The target is a DUF3791 domain-containing protein from the FCB group.

Target sequence: MTDASKQILKSAKCARVIACISDMFHVSLQEATDIYYESETADLIDDGVADLHCRSDKYLATEIWAEYTEKTRSEN

Starting antibody Fv, numbered sequentially along each chain: VH: QVQLVQSGAEVKKPGSSVKVSCKASGGSSDVLHISWVRQAPGQGLEWMGSIITIIGEINYAQKFQGRVTITADESTSTAYMELSSLRSEDTAVYYCARMNLITGKHWGQGTLVTVSS VL: DIQMTQSPSSVSASVGDRVTITCRASQGINILVNWYQQKPGKAPKLLIYAASKLQSGVPSRFSGSGSGTDFTLTISSLQPEDFATYYCQQSSGHPTFGQGTKVEIK

A model of the two together, with the target as the first chain:
Amino acid sequence: MTDASKQILKSAKCARVIACISDMFHVSLQEATDIYYESETADLIDDGVADLHCRSDKYLATEIWAEYTEKTRSEN
Amino acid sequence: QVQLVQSGAEVKKPGSSVKVSCKASGGSSDVLHISWVRQAPGQGLEWMGSIITIIGEINYAQKFQGRVTITADESTSTAYMELSSLRSEDTAVYYCARMNLITGKHWGQGTLVTVSS
Amino acid sequence: DIQMTQSPSSVSASVGDRVTITCRASQGINILVNWYQQKPGKAPKLLIYAASKLQSGVPSRFSGSGSGTDFTLTISSLQPEDFATYYCQQSSGHPTFGQGTKVEIK
Repeated sequence: MTDASKQILKSAKCARVIACISDMFHVSLQEATDIYYESETADLIDDGVADLHCRSDKYLATEIWAEYTEKTRSEN
Repeated sequence: QVQLVQSGAEVKKPGSSVKVSCKASGGSSDVLHISWVRQAPGQGLEWMGSIITIIGEINYAQKFQGRVTITADESTSTAYMELSSLRSEDTAVYYCARMNLITGKHWGQGTLVTVSS
Repeated sequence: DIQMTQSPSSVSASVGDRVTITCRASQGINILVNWYQQKPGKAPKLLIYAASKLQSGVPSRFSGSGSGTDFTLTISSLQPEDFATYYCQQSSGHPTFGQGTKVEIK
């Protein structure tokens, strides 16, 4: 598999997870994009840690959202 | 902040069942990822299973498969763990916890279940 | 399931000592390791997540290191409030815990 093909598959996965965050948690696509890229979980997915990219889009969206809500809640 | 509040202590006879509740508050009601972990007196921590309510994913530790049932009610933000066919070695403190992929910050206060005849 | 082998099972130490606790995973788990402190009658308290990241409010004398299969929790200068039992936990698969290390006053 070429490097370009791997990057296309990673980008498609990222877009689907962002769409899941937006749809499941009722935030705009821009908000979901910001949440995704600010998460430590997304870094692990992009680095291929423990084959996380093979887990469902909804599972990963849920993990990213949980991380986000713990950060925003703890800042009060 | 997320808080997990568990039901009170129980005394049970061998062969019966126990159902422990874990109510989550202060977090998003759209996300409930609850694990159940027990600790027998003087012993270590043992994961029993988990539920991710919004996607309906339930996982059980092999040791407890067939005896444990984990459920949740999203409308009340409450998870439940039921352990059947109780034995004396099931005497333990039962915790619920949010054990996410990279964090495990929030734990319930624990529920002591004592199994004695 | 991924087994976590924790050592030592207990440590007898004095205030000010450096304490090192190790965990070994039965297979590669990258950095997906948490460390907990537990005092009698209390729920576990998260100290370190993602192998080396310090949880908010945890004193900097606690540190974690490792990746792959070998992980270490270090207390650089033991304080009276640090006498407790410590557990490692992996989240690469179904969560599993090390058997615990009890840190006691010498």

All structures and binding outcomes here are computed predictions, not measurements.

## Candidate 1

The substitutions are light-chain L32F + Y49V + S92N. Leu32 rests against target Val49, Tyr49 hydrogen-bonds to target Glu40, and the Ser92 backbone to target Arg55. Predicted affinity decreases, so the parent sequence stays. Phe32 reaches target Leu44, Val49, Ala50 and Leu52, and Asn92 adds a bond to Arg55, but the Glu40 bond disappears. Broader contact evidently need not mean better fit.

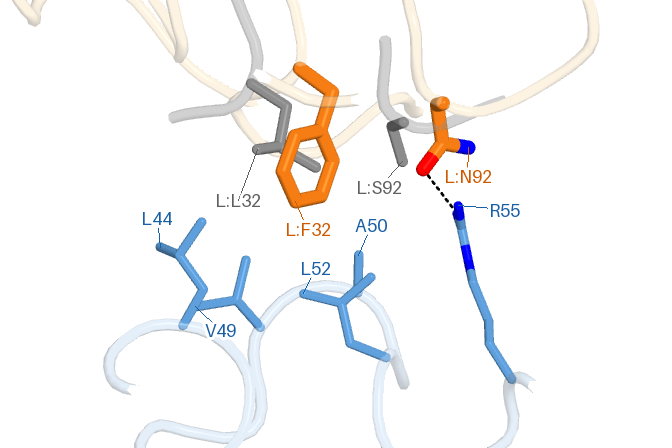
Light-chain L32F + S92N near target Leu44, Val49, Ala50, Leu52 and Arg55, with old side chains gray, new ones orange and target residues blue. Only one of the repeated predictions is pictured each time, with dashes for its possible hydrogen bonds; the text goes by what most predictions agree on, which may be fewer bonds.

## Candidate 2

Heavy-chain N100G removes a CDR-H3 side chain that hydrogen-bonds to target Glu70. The predicted effect is positive, and this becomes the parent sequence. Gly100 only grazes target Glu63, but heavy-chain Leu101 gains contact with target Tyr59. Glycine's small size and flexibility may let the loop settle better.

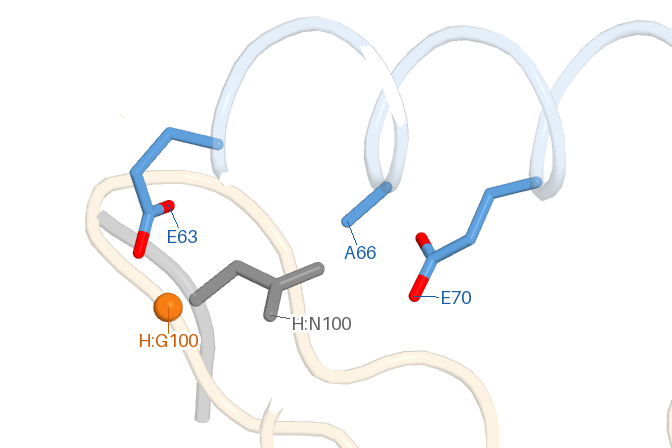
Heavy-chain N100G near target Glu63, Ala66 and Glu70.

## Candidate 3

In light-chain N30D + Y49V, the original asparagine touches target Val49, while the tyrosine lies against target Glu40 and hydrogen-bonds to it. Predicted affinity increases, and both substitutions carry forward. Asp30 contacts target Val49 and Ala50 and bonds to the Ala50 backbone; light-chain Val49 merely brushes Glu40. The new bond may anchor CDR-L1, although neither substitution is tested alone.

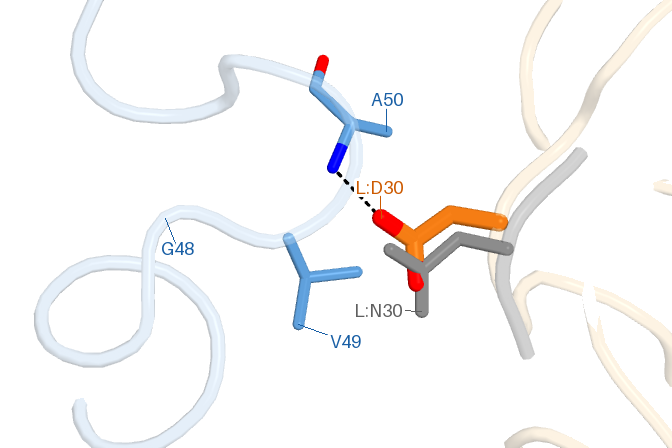
Light-chain N30D near target Gly48, Val49 and Ala50.

## Candidate 4

Heavy-chain I102L is paired with light-chain S91T. Ile102 meets target Glu40 and Leu44; Ser91 has no lasting contact. Predicted affinity is essentially unchanged, and the parent sequence is kept. Leu102 preserves both contacts and adds target Thr41, while Thr91 stays unengaged. The site seems to accept either hydrophobic isomer.

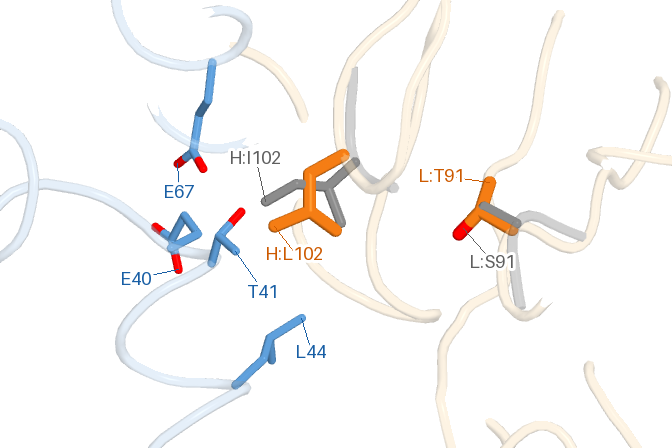
Heavy-chain I102L and light-chain S91T, with target Glu40, Thr41, Leu44 and Glu67.

## Candidate 5

Heavy-chain I52Q + I54V + L101S alters three hydrophobic residues. Ile52 touches target Tyr59 and Thr62, and Ile54 target Met24 and Phe25. Leu101 sits against target Leu52, Tyr59 and Glu63, bonding to Glu63 through its backbone.

Predicted affinity decreases sharply, and the candidate is dropped. Gln52 keeps only Tyr59 and Val54 only Met24. Ser101 gains a bond to Glu63 but loses leucine's packing. Polar groups probably cannot make up for the lost nonpolar surface.

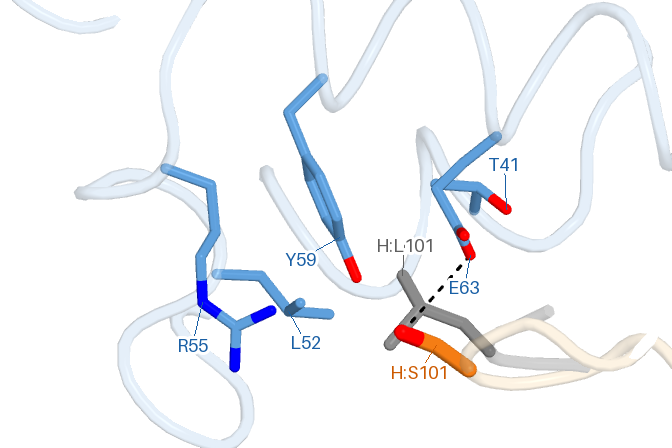
Heavy-chain L101S near target Leu52, Arg55, Tyr59 and Glu63.

## Candidate 6

Heavy-chain L101F changes the same leucine, beside target Leu52, Tyr59 and Glu63, while light-chain V49A shortens a residue skimming target Glu40. The predicted effect is strongly negative, so neither is kept. Phe101 additionally reaches target Arg55 and Leu60, and Ala49 has no steady partner. Backbone bonds vanish between heavy-chain 101 and Glu63, and between heavy-chain Gly104 and Lys105 and target Glu70. The bulky ring may displace CDR-H3.

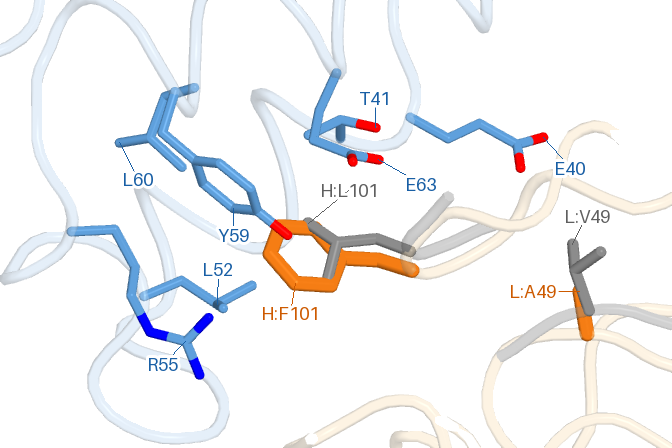
Heavy-chain L101F and light-chain V49A, with target Glu40, Leu52, Arg55, Tyr59, Leu60 and Glu63.

## Candidate 7

Heavy-chain G100N accompanies light-chain H94L. Gly100 lightly contacts target Glu63, and His94 has no stable partner. Predicted affinity decreases, leaving the parent sequence in place. Leu94 also finds no partner. Asn100 presses against Glu63, and heavy-chain Gly104 loses its backbone bond to target Glu70, suggesting a shifted loop.

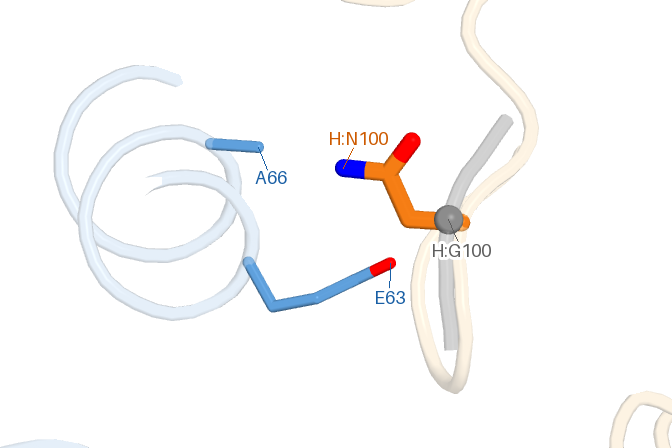
Heavy-chain G100N near target Glu63 and Ala66.

## Candidate 8

Light-chain H94L now appears alone, replacing the unengaged CDR-L3 histidine. The predicted effect is neutral, and it is not adopted. Leucine likewise makes no steady contact, which points to G100N as the cause of the preceding decrease.

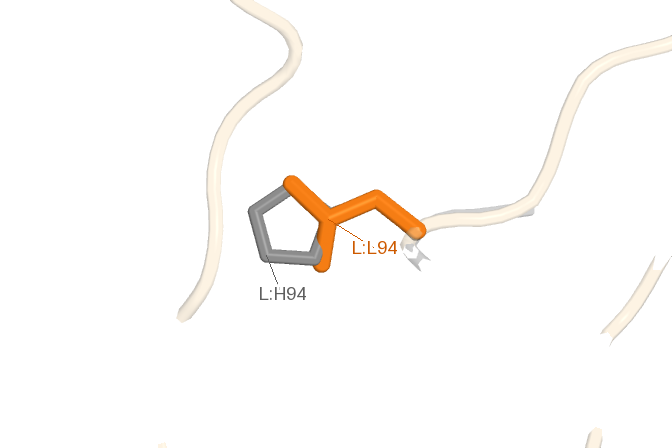
Light-chain H94L, with no target residue close enough to draw.

## Candidate 9

Light-chain L32K replaces the leucine lying against target Val49 and Ala50. Predicted affinity decreases greatly, and leucine stays. Lys32 touches Ala50 and bonds to its backbone but abandons Val49, while heavy-chain contacts with target Glu63, Glu70 and Ser74 also drop away. Placing a charge on this nonpolar patch likely costs more than the bond returns.

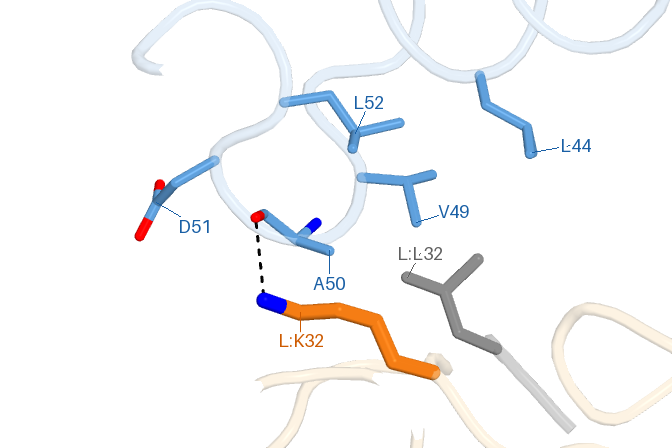
Light-chain L32K near target Leu44, Val49, Ala50, Asp51 and Leu52.

## Candidate 10

Light-chain D30M + L32M changes two residues that touch target Val49 and Ala50, with Asp30 also bonding to the Ala50 backbone. The predicted effect is negative, and the parent sequence stands. Both methionines touch Val49, and Met32 reaches target Leu44, but neither holds Ala50. Hydrophobicity alone appears insufficient without that anchor.

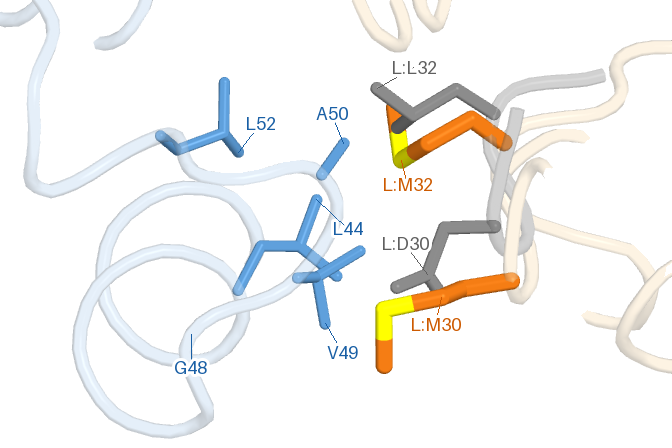
Light-chain D30M + L32M near target Leu44, Gly48, Val49, Ala50 and Leu52.

## Candidate 11

Heavy-chain G27Y + V31I joins light-chain S92T. Gly27 grazes target Arg73, Val31 touches target Phe25, and the Ser92 backbone bonds to target Arg55. Predicted affinity holds about level, and none is retained. Tyr27 remains marginal, and Thr92 keeps the backbone bond. Ile31 loses Phe25, but heavy-chain Leu32 takes up that contact, perhaps compensating.

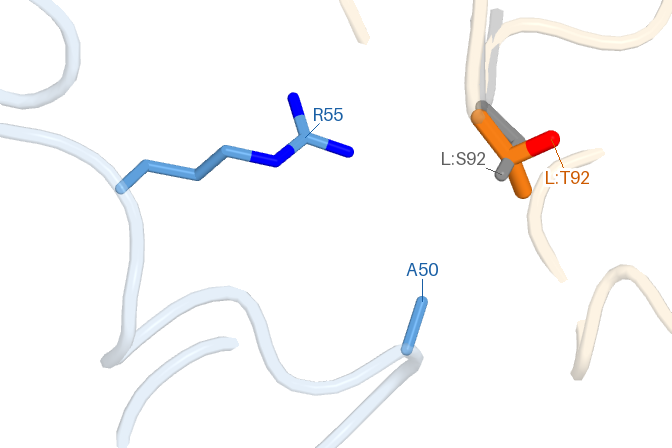
Light-chain S92T near target Ala50 and Arg55.

## Candidate 12

Heavy-chain G100N alone restores asparagine where glycine skims target Glu63. Predicted affinity decreases, so glycine remains. Asn100 contacts Glu63 without recovering its original bond to target Glu70, and heavy-chain Arg98 lies near the like-charged target Arg73. This supports the inference that the loop sits better with no side chain here.

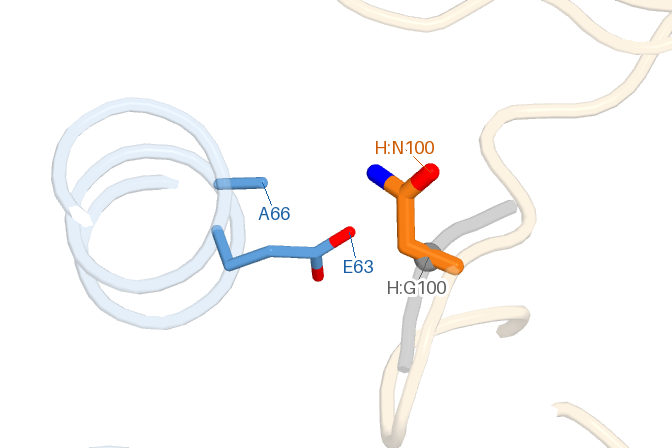
Heavy-chain G100N beside target Glu63 and Ala66.

## Candidate 13

Heavy-chain G27A adds a methyl group where glycine has only faint contact with target Arg73. The predicted effect is negligible, and the parent sequence continues. Ala27 touches Arg73 more fully, but this contact apparently contributes little.

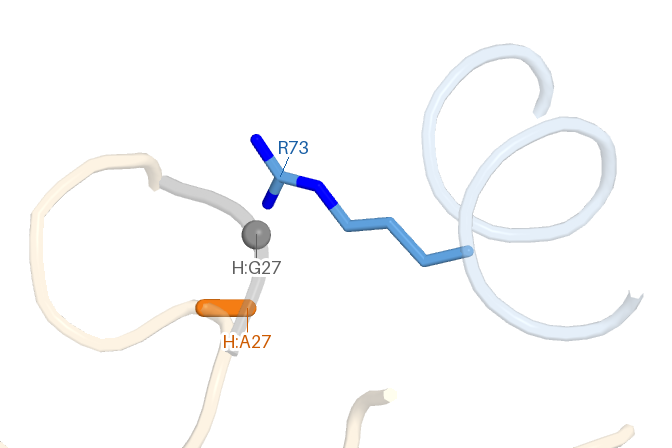
Heavy-chain G27A near target Arg73.

## Candidate 14

Heavy-chain I54V trims the isoleucine resting on target Met24 and Phe25. Predicted affinity stays about the same, and isoleucine is kept. Valine maintains both contacts, so the large decrease in candidate 5 probably owes more to I52Q, L101S or both.

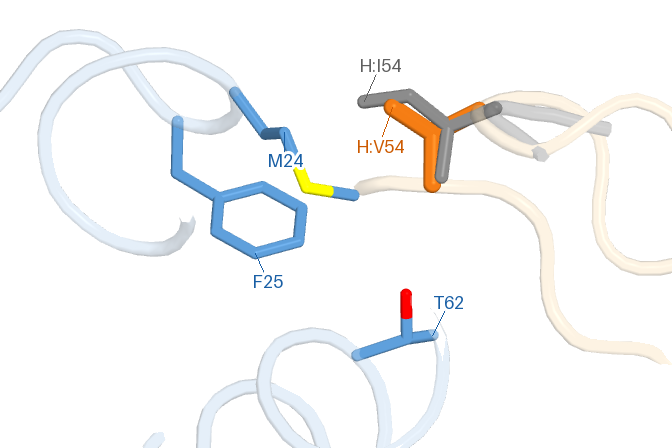
Heavy-chain I54V near target Met24, Phe25 and Thr62.

## Candidate 15

Heavy-chain S28F comes with light-chain L32A + V49M. Ser28 has no steady contact, Leu32 covers target Val49 and Ala50, and light-chain Val49 brushes target Glu40. The predicted effect is strongly negative, and all three are discarded. Phe28 only skims target Glu70 and Arg73, Met49 stays marginal, and Ala32 scarcely reaches Ala50. Lost packing at light-chain 32 is a plausible cause, though it is not isolated.

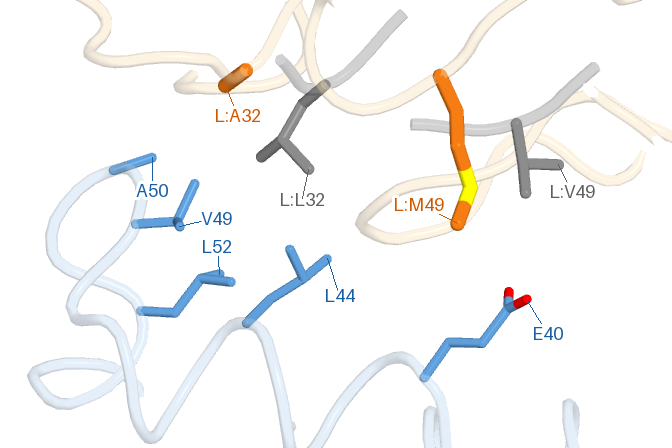
Light-chain L32A + V49M, with target Glu40, Leu44, Val49, Ala50 and Leu52.

## Candidate 16

Heavy-chain S28V + M99L and light-chain P95I change three residues without lasting target contacts. Predicted affinity increases, and all three carry forward. Val28 now rests on target Thr69, which also gains a hydrogen bond from heavy-chain Arg98. Leu99 and Ile95 remain unengaged but might reshape their loops; the credit cannot be divided.

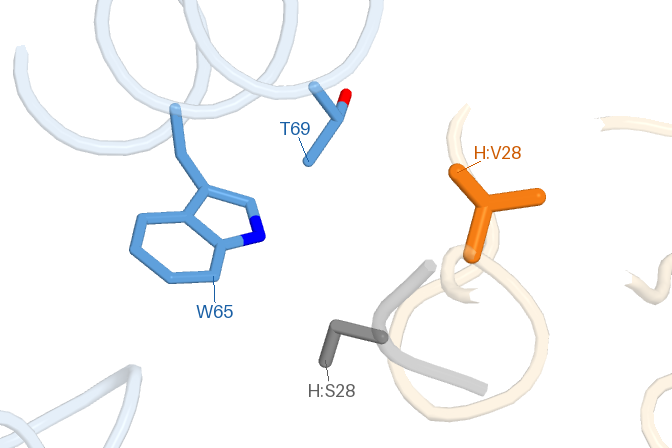
Heavy-chain S28V near target Trp65 and Thr69.

## What the target favors

Candidate 16 is the best design overall, with far higher predicted affinity than the start. It carries heavy-chain S28V + M99L + N100G and light-chain N30D + Y49V + P95I.

Final sequence: VH: QVQLVQSGAEVKKPGSSVKVSCKASGGVSDVLHISWVRQAPGQGLEWMGSIITIIGEINYAQKFQGRVTITADESTSTAYMELSSLRSEDTAVYYCARLGLITGKHWGQGTLVTVSS VL: DIQMTQSPSSVSASVGDRVTITCRASQGIDILVNWYQQKPGKAPKLLIVAASKLQSGVPSRFSGSGSGTDFTLTISSLQPEDFATYYCQQSSGHITFGQGTKVEIK

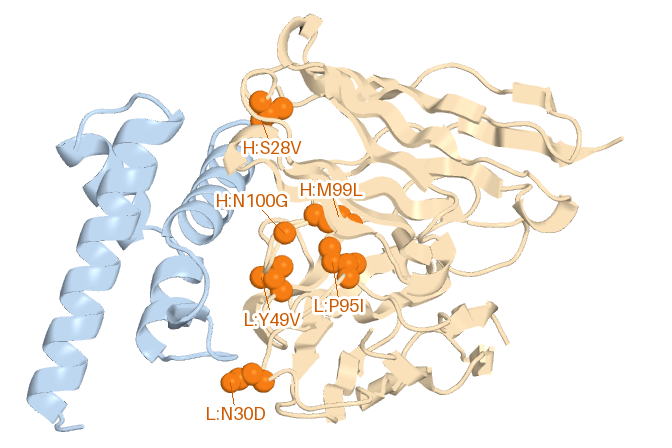
The final complex, with the target pale blue, the binder pale orange and side chains differing from the start as orange spheres.

The predictions favor medium-sized aliphatic side chains on the target's nonpolar patches: heavy-chain Leu101 against target Leu52, light-chain Leu32 against target Val49 and Ala50, and heavy-chain Ile52 and Ile55 against target Tyr59 and Thr62. Heavy-chain 54, facing target Met24 and Phe25, accepts isoleucine or valine, and heavy-chain 102, facing target Glu40 and Leu44, accepts isoleucine or leucine.

Glycine is preferred over asparagine at heavy-chain 100, with the CDR-H3 backbone bonding to target Glu63 and Glu70. Light-chain Asp30, bonded to the target Ala50 backbone, and heavy-chain Val28, on target Thr69, both belong to favorable combinations. Light-chain Lys53 keeps a salt bridge to target Glu40, though its value is untested.

The predictions argue against lysine at light-chain 32 and, less directly, against making that residue or heavy-chain Leu101 much smaller or aromatic. Extra contacts tend not to help when they cost existing packing or backbone bonds.